The target is a DUF6894 domain-containing protein from Alphaproteobacteria.

Target sequence: MARYTITISNGETAYEASDIVLPDPDLARDLAVKLAADLFSTRPGPFDASWNRCSVGVVSEEGEQVFEASAAEAALIERDIMRSSLESRADN

Starting nanobody, numbered sequentially along the chain: QVQLVESGGGLVQAGGSLRLSCAASGRTYYLGYIGWFRQAQGKEREFVATIKRIGGDIYYTNSVKGRFTISRDDATNTVYLQMNSLKPEDTAIYYCAATTSYNENVAPRPEKYSYWGQGTQVTVSS

This is the structural model for those sequences.
């Protein structure tokens, strides 16, 4: 178990979710991608131009950056996760 | 967790060619860049080339531009380094490395790469 902070920022405004306790950094990255997607729930709907370049990041409690991507990249990662899950279930 | 396995190193005469491969396995969809660093005996590890997983942006150190080509096979999660016109100064251990950052500013910075292979020796004789 480790503590993580997830940050979503457009360069001027940042949202933080701190003290997130998870067993490994991959779950923190999963949560970060989902939180980025939820902020843009009217998909594909930008809030305004300043959020087109927003970034999402994961930092360990030791201060190590364990994930960093743009919102556009996070959306593609989410699609890769969903595609991987669907391919796993296709044998059923 | 990500594992990187290099192959393709060896001994080659100056002017020759080698192709290095780096097979990535595990949770590779979080990797921003996969690339190559090298370390000659008695020197610091130096950046060679890297490729961004999403979008395919490519960066080279100046000394290899025009001689080395990095490429990626998405279906097999394998990154290649085609090394042509090899010189004795290209002799080094070549390491595959990967980072979970998609920020272009980290692309040439070895301290920003979290996953490393064991390395493969490239020796270029005159």
């Amino acid at each position: 178990m480790a503590r993580y902070t997830i940050t979503i920022s457009n360069g001027e405004t940042a949202y933080e979710a701190s003290d997130i306790v998870l067993p490994d950094p991959d779950l923190a990255r999963d949560l970060a991608v989902k939180l980025a997607a939820d902020l843009f729930s009217t998909r594909p709907g930008p809030f305004d131009a300043s959020w087109n370049r927003c970034s999402v990041g994961v930092v360990s409690e030791e201060g190590e950056q364990v994930f960093e991507a743009s919102a556009a990249e996070a959306a593609l990662i989410e699609r890769d996760i969903m595609r991987s899950s669907l391919e796993s279930r296709a044998d059923n | 967790q990500v594992q990187l396995v290099e192959s393709g190193g060896g001994l080659v005469q100056a002017g020759g060619s080698l192709r290095l491969s780096c097979a990535a396995s595990g949770r590779t969809y979080y990797l921003g860049y996969i690339g190559w660093f090298r370390q000659a005996q008695g020197k610091e590890r130096e950046f060679v080339a890297t490729i961004k997983r999403i979008g395919g942006d490519i960066y080279y150190t100046n000394s290899v531009k025009g001689r080395f080509t990095i490429s990626r096979d998405d279906a097999t999660n394998t990154v290649y380094l085609q090394m042509n016109s090899l010189k004795p100064e290209d002799t080094a251990i070549y390491y595959c490395a990967a980072t979970t950052s998609y920020n272009e500013n980290v692309a040439p910075r070895p301290e920003k790469y979290s996953y490393w292979g064991q390395g493969t020796q490239v020796t270029v004789s005159s």

All structures and binding outcomes here were computed rather than measured.

## Variant 1: Asn103→Arg

The binder's Asn103, in CDR3, lay against target Glu68 and hydrogen-bonded to it. With Asn103→Arg, the binder was predicted to underperform the starting design. Arginine kept the packing and made a salt bridge to Glu68, so the contacts did not explain the loss.

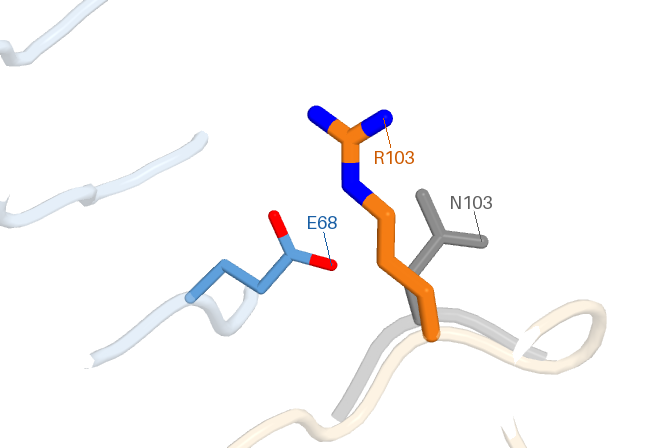
Asn103→Arg beside target Glu68, with the old side chain gray, the new one orange and the target blue. Throughout, dashed lines are the polar contacts of just the one model drawn; the discussion ignores those that don't recur across predictions.

## Variant 2: Arg53→His + Asn103→His

Arg53, in CDR2, formed a salt bridge with target Asp80, while Asn103 engaged target Glu68. Predicted binding for Arg53→His + Asn103→His was far worse than for the working design. No reliable complex emerged. Mostly neutral histidine would probably forfeit the salt bridge, but neither mutation was tested alone.

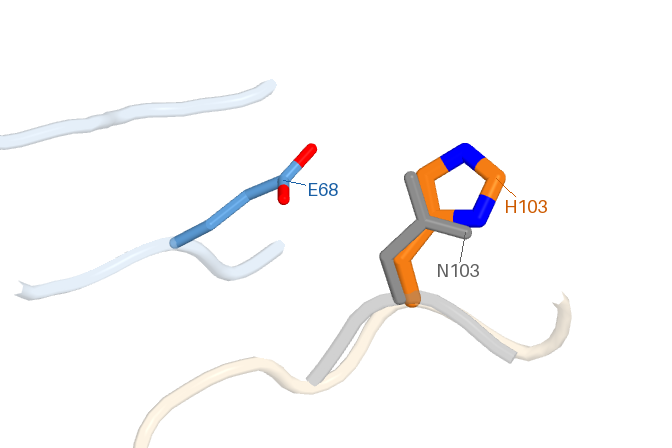
Asn103→His beside target Glu68.

## Variant 3: Ile54→Pro

Ile54, also in CDR2, rested on Glu73 and Leu76 of a target helix. Frankly, Ile54→Pro looked like a large step backward in the prediction. The binder found no convincing placement, perhaps because proline offers less reach and constrains the loop.

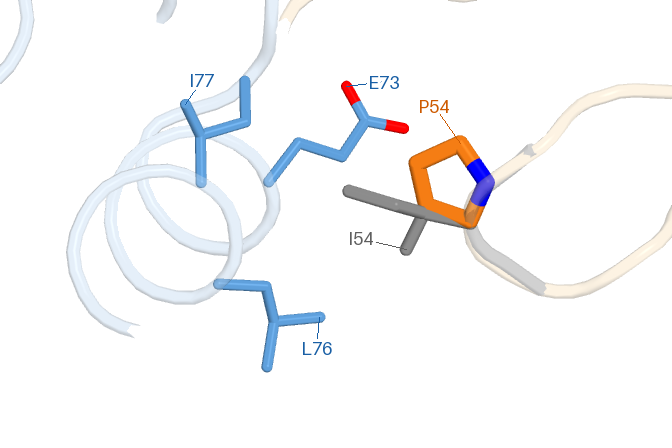
Ile54→Pro overlaid on the earlier pose, with target Glu73, Leu76 and Ile77.

## Variant 4: Tyr30→His

Tyr30, in CDR1, sat among target Arg29, Asp30, Phe67, Ile77 and Ile81, hydrogen-bonding to Asp30. Carrying Tyr30→His, the binder was expected to bind far less readily. Its placement was uncertain; a smaller, more polar ring probably suited this partly hydrophobic pocket poorly.

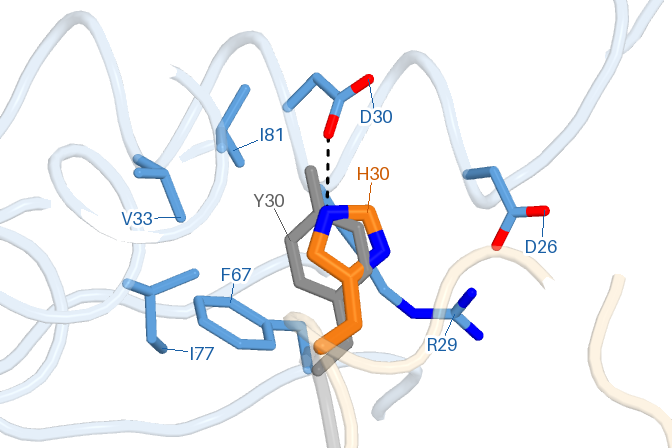
Tyr30→His among target Arg29, Asp30, Phe67, Ile77 and Ile81.

## Variant 5: Tyr102→Thr + Tyr115→Lys

In CDR3, Tyr102 covered target Phe67, Glu68, Ala69, Glu73 and Ile77 and paired with the Glu68 backbone, while Tyr115 grazed target Arg29. Against the working design, Tyr102→Thr + Tyr115→Lys conferred essentially no change in predicted binding, and was not kept.

Thr102 retained the backbone bond, packed against target Ala69 and Glu73, and hydrogen-bonded to the latter; Lys115 made no lasting contact. Binder Thr100 gained packing with target Phe67, while binder Ile54 and Asn103 lost theirs with Leu76 and Glu68, respectively. Gains and losses may have cancelled.

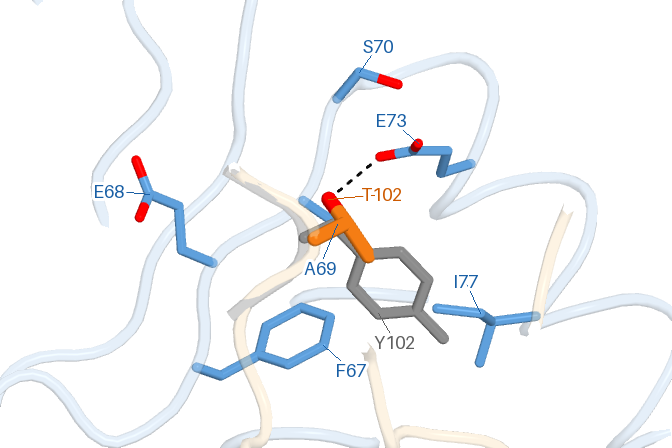
Tyr102→Thr with target Phe67, Glu68, Ala69, Glu73 and Ile77.

## Variant 6: Ile54→His + Ser101→Asn

Ile54 touched target Glu73 and Leu76, and Ser101, in CDR3, hydrogen-bonded to target Glu68. Ile54→His + Ser101→Asn was flagged for a predicted affinity loss. His54 met target Leu76 and Ile77 and hydrogen-bonded to Asp80, Asn101 bonded to target Gln65 instead, and binder Asn103 lost its packing. A looser hold on Glu68 may have contributed, though either mutation could be responsible.

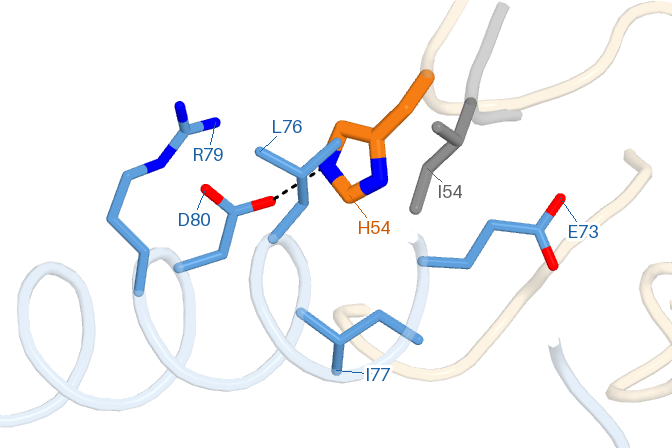
Ile54→His with target Glu73, Leu76, Ile77 and Asp80.

## Variant 7: Ile54→Ala

Ile54→Ala trimmed the side chain lying on target Glu73 and Leu76. This binder was predicted to fall far short of the working design, and had no dependable pose. Together with proline and histidine, alanine suggested that the helix needs a sizeable aliphatic partner here.

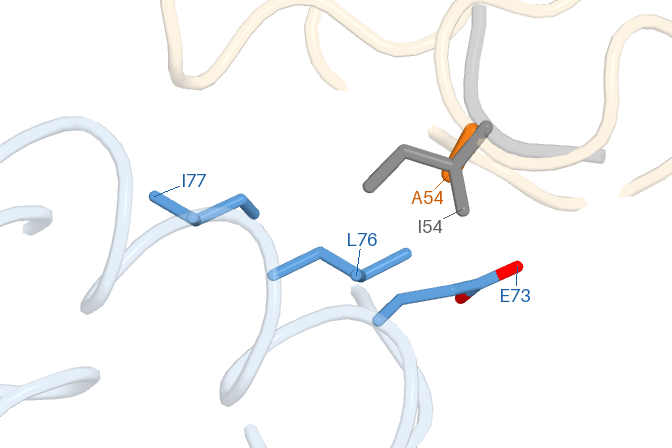
Ile54→Ala facing target Glu73, Leu76 and Ile77.

## Variant 8: Tyr30→Phe

Tyr30→Phe removed the hydroxyl from the pocket residue that hydrogen-bonded to target Asp30. Its computed binding was judged better, and it became the working design.

Phe30 lost the hydrogen bonding but kept the packing and added target Val33. Nearby, binder Tyr29 gained contact with target Asp80 and a hydrogen bond to Ser84. The pocket apparently preferred a nonpolar ring, perhaps because burying the hydroxyl cost more than its bonds repaid.

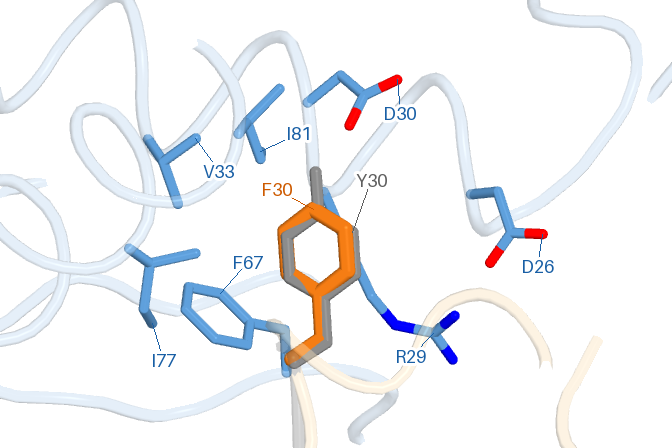
Tyr30→Phe among target Arg29, Asp30, Val33, Phe67, Ile77 and Ile81.

## Variant 9: Phe30→Asn + Lys52→Val

Phe30 now filled that pocket, and Lys52, in CDR2, made a salt bridge with target Glu73. Phe30→Asn + Lys52→Val looked like a severe setback for modelled binding. No trustworthy pose remained. Losing the ring, the charge or both could account for that.

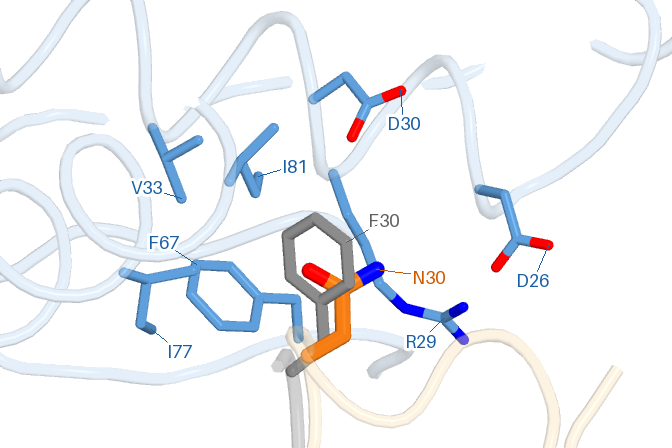
Phe30→Asn overlaid on the earlier pose, with target Val33, Phe67, Ile77 and Ile81.

## Variant 10: Asn103→Arg

In the Phe30 background, Asn103 still touched and hydrogen-bonded to target Glu68. Given Asn103→Arg, the binder was predicted to bind less readily. Arginine again packed there and formed a salt bridge, which may not have repaid the cost of ordering a long side chain.

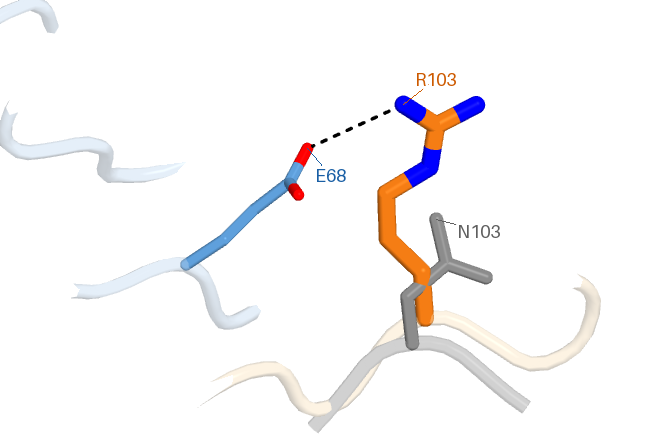
Asn103→Arg next to target Glu68.

## Variant 11: Arg53→Lys

Arg53→Lys preserved the charge that paired with target Asp80. Relative to the working design, it diminished predicted binding. Lysine held no stable contact, suggesting that the salt bridge depended on arginine's reach and broad guanidinium group.

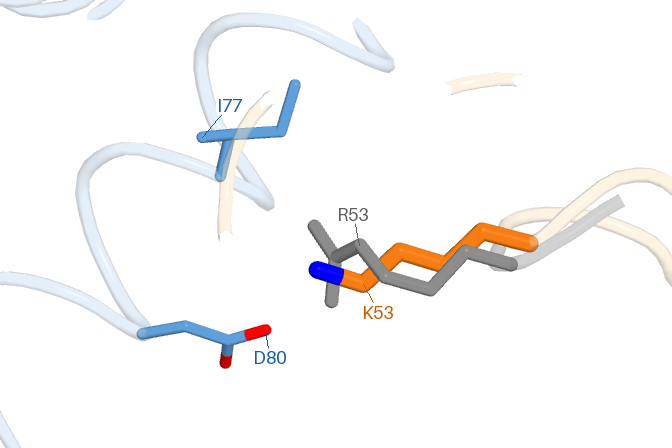
Arg53→Lys near target Ile77 and Asp80.

## Variant 12: Tyr29→Lys + Ser101→Asn

Tyr29, in CDR1, lay along target Asp80, Ile81 and Ser84, while Ser101 bonded to target Glu68. The prediction for Tyr29→Lys + Ser101→Asn pointed to lower affinity.

Lys29 lost Ser84, and Asn101 only brushed target Gln65 and Glu68. Binder Ile54 gained target Ile77, but binder Arg27 lost its salt bridge to target Asp26, and binder Asn103 released Glu68. Both Asn101 variants thus loosened the hold on Glu68, a plausible cause that neither isolated.

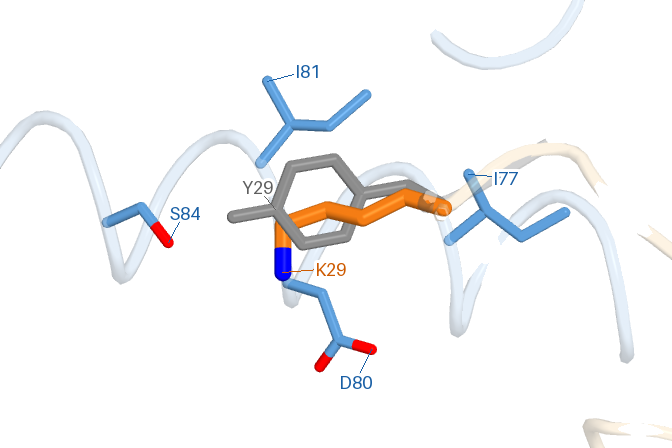
Tyr29→Lys along target Asp80, Ile81 and Ser84.

## Variant 13: Tyr29→Thr + Arg53→Tyr

Both Tyr29 and Arg53 engaged target Asp80, by packing and by salt bridge respectively. The binder with Tyr29→Thr + Arg53→Tyr trailed the working design badly in predicted binding. It could not be placed reliably. Losing arginine was a reasonable suspect given the Lys53 result, although Thr29 may have contributed.

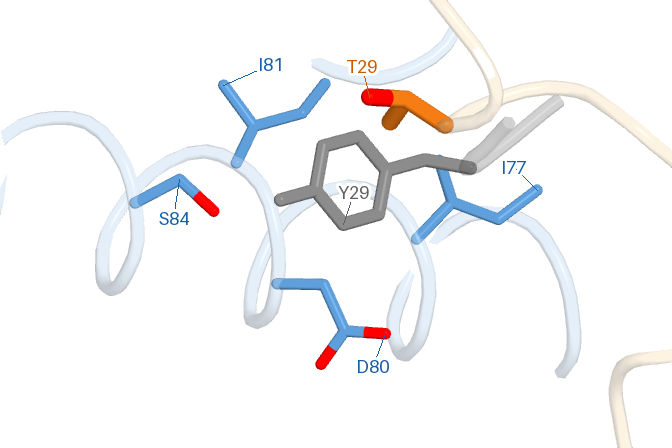
Tyr29→Thr along target Asp80, Ile81 and Ser84.

## Variant 14: Tyr102→Asp + Tyr115→Leu

Tyr102 spanned the target's Phe67 strand and Glu73 helix, while Tyr115 skimmed target Arg29. Computed binding for Tyr102→Asp + Tyr115→Leu was judged far worse, with no settled pose. Aspartate would probably be repelled by target Glu68 and Glu73, though its effect was not separated from leucine's.

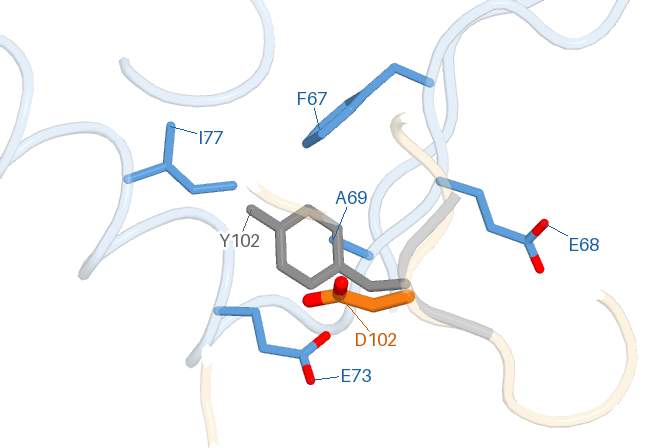
Tyr102→Asp overlaid on the earlier pose, with target Phe67, Glu68 and Glu73.

## Variant 15: Tyr29→Gln + Pro108→Arg

Tyr29 touched target Asp80 and Ile81 and hydrogen-bonded to Ser84; Pro108, in CDR3, had no persistent target contact. Tyr29→Gln + Pro108→Arg looked like an improvement in predicted binding, and both mutations were carried forward.

Gln29 touched only Ile81, Arg108 found no regular partner, and binder Arg27 lost its salt bridge to target Asp26. These contacts did not explain the gain. Added positive charge might suit this acidic target, but neither mutation could be credited alone.

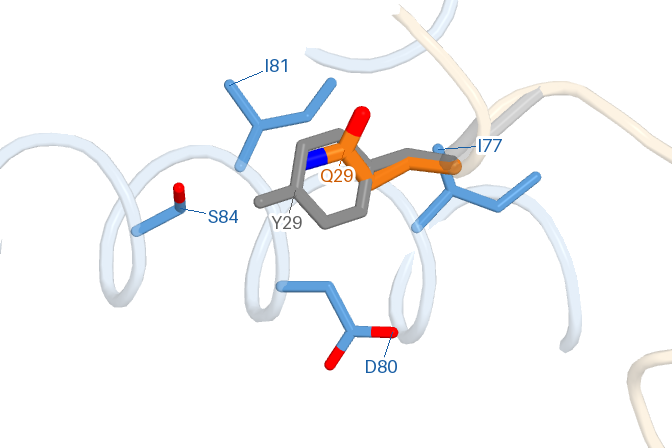
Tyr29→Gln along target Asp80, Ile81 and Ser84.

## Variant 16: Asn103→Arg

Asn103 retained its packing and hydrogen bond with target Glu68 in the new working design. With Asn103→Arg, the binder was again expected to bind less readily. Arginine touched Glu68 without a salt bridge, and binder Ser101 lost its bond there, although binder Ile54 gained target Ile77. Arginine may simply be too bulky here.

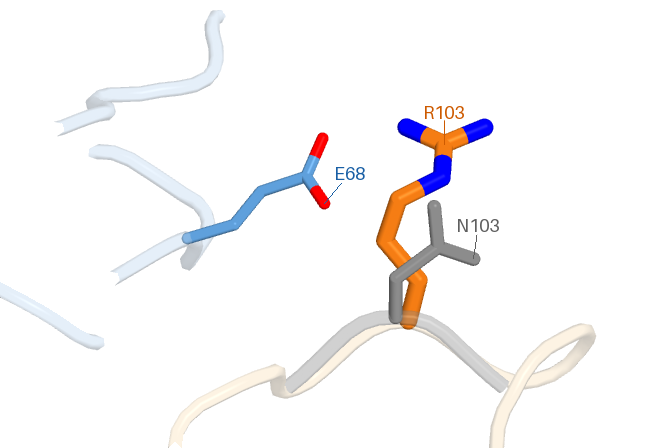
Asn103→Arg facing target Glu68.

## Variant 17: Tyr102→Glu

Tyr102→Glu replaced the ring lying across target Phe67, Glu68, Ala69, Glu73 and Ile77. Compared with the working design, it greatly diminished modelled binding and left no credible pose. Since the Thr102 variant was tolerated and both acidic variants were not, charge repulsion seemed a likelier cause than ring loss alone.

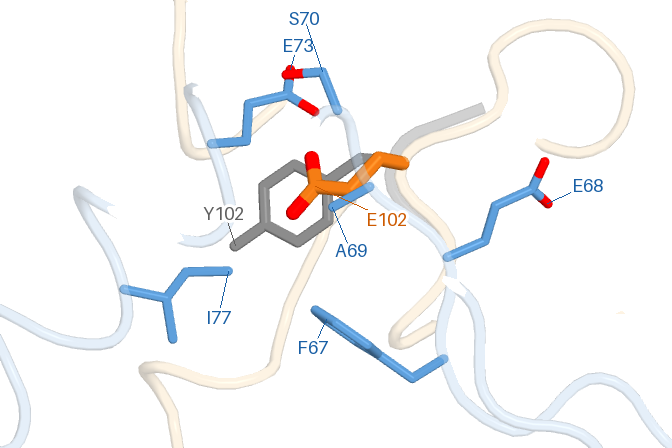
Tyr102→Glu overlaid on the earlier pose, with target Phe67, Glu68 and Glu73.

## Variant 18: Ser101→Leu

Ser101 was hydrogen-bonded to target Glu68. Ser101→Leu registered a predicted affinity gain and joined the working design.

Leucine settled against target Gln65 and Phe67. Binder Asn103 lost its packing and side-chain bond with Glu68, but the backbones of Tyr102 and Asn103 gained hydrogen bonds to that residue. Binder Phe30 lost contact with Phe67. The new packing and backbone bonds probably outweighed these losses, whereas polar asparagine had not packed comparably.

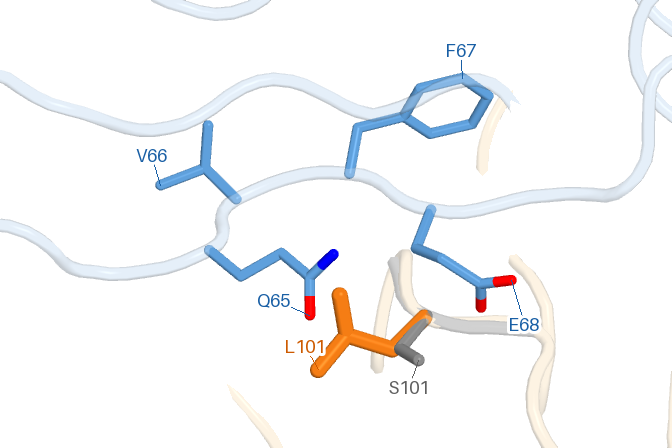
Ser101→Leu beside target Gln65, Val66, Phe67 and Glu68.

## Variant 19: Lys52→Tyr

Lys52 still formed its salt bridge with target Glu73. The binder with Lys52→Tyr was predicted to underperform the working design by a wide margin. Tyrosine offered Glu73 only a hydrogen bond, and binder Tyr102 lost its newly gained backbone bond to target Glu68. The positive charge was probably important.

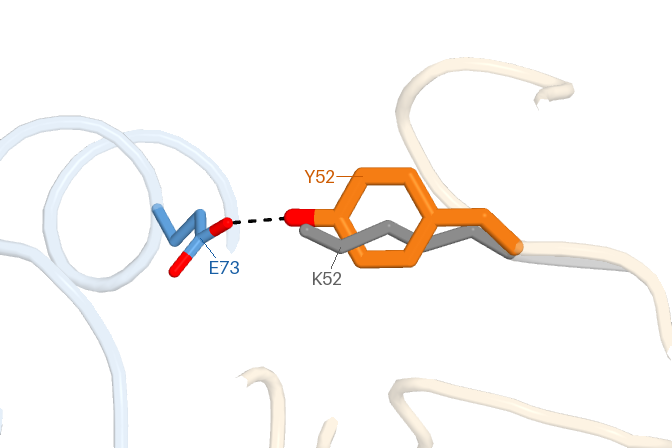
Lys52→Tyr facing target Glu73.

## What the predictions favored

The best design was variant 18, carrying Tyr29→Gln + Tyr30→Phe + Ser101→Leu + Pro108→Arg. Its predicted binding was far better than the starting nanobody's, and its interface was modelled with confidence.

Final sequence: QVQLVESGGGLVQAGGSLRLSCAASGRTQFLGYIGWFRQAQGKEREFVATIKRIGGDIYYTNSVKGRFTISRDDATNTVYLQMNSLKPEDTAIYYCAATTLYNENVARRPEKYSYWGQGTQVTVSS

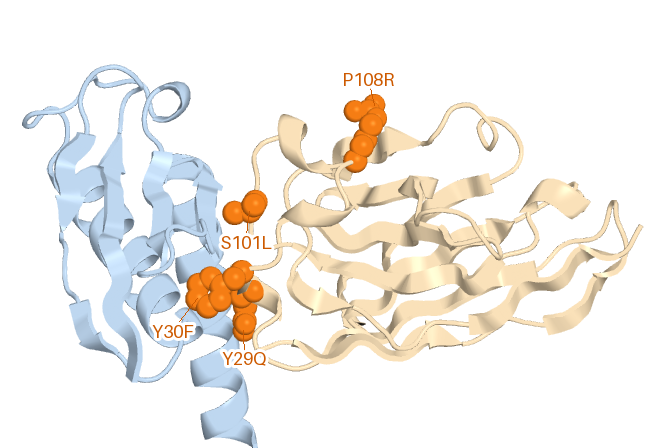
The final complex, with the target pale blue, the binder pale orange and the mutated side chains as orange spheres.

The predictions favored nonpolar packing flanked by positive charges. On the binder, that meant phenylalanine at 30 against target Val33, Ile77 and Ile81, isoleucine at 54 on the helix around target Leu76, and leucine at 101 against target Gln65 and Phe67. Binder Lys52 and Arg53 supplied salt bridges to target Glu73 and Asp80, and even lysine did not substitute at 53.

Binder Thr100, Tyr102 and Asn103 held target Glu68 through their backbones, with tyrosine or, in one paired variant, threonine accepted at 102. Gln29 and Arg108 were favored together, for unclear reasons. The models argued against acidic residues at 102, arginine at 103, smaller polar residues at 30, alanine or proline at 54, and giving up either CDR2 salt bridge.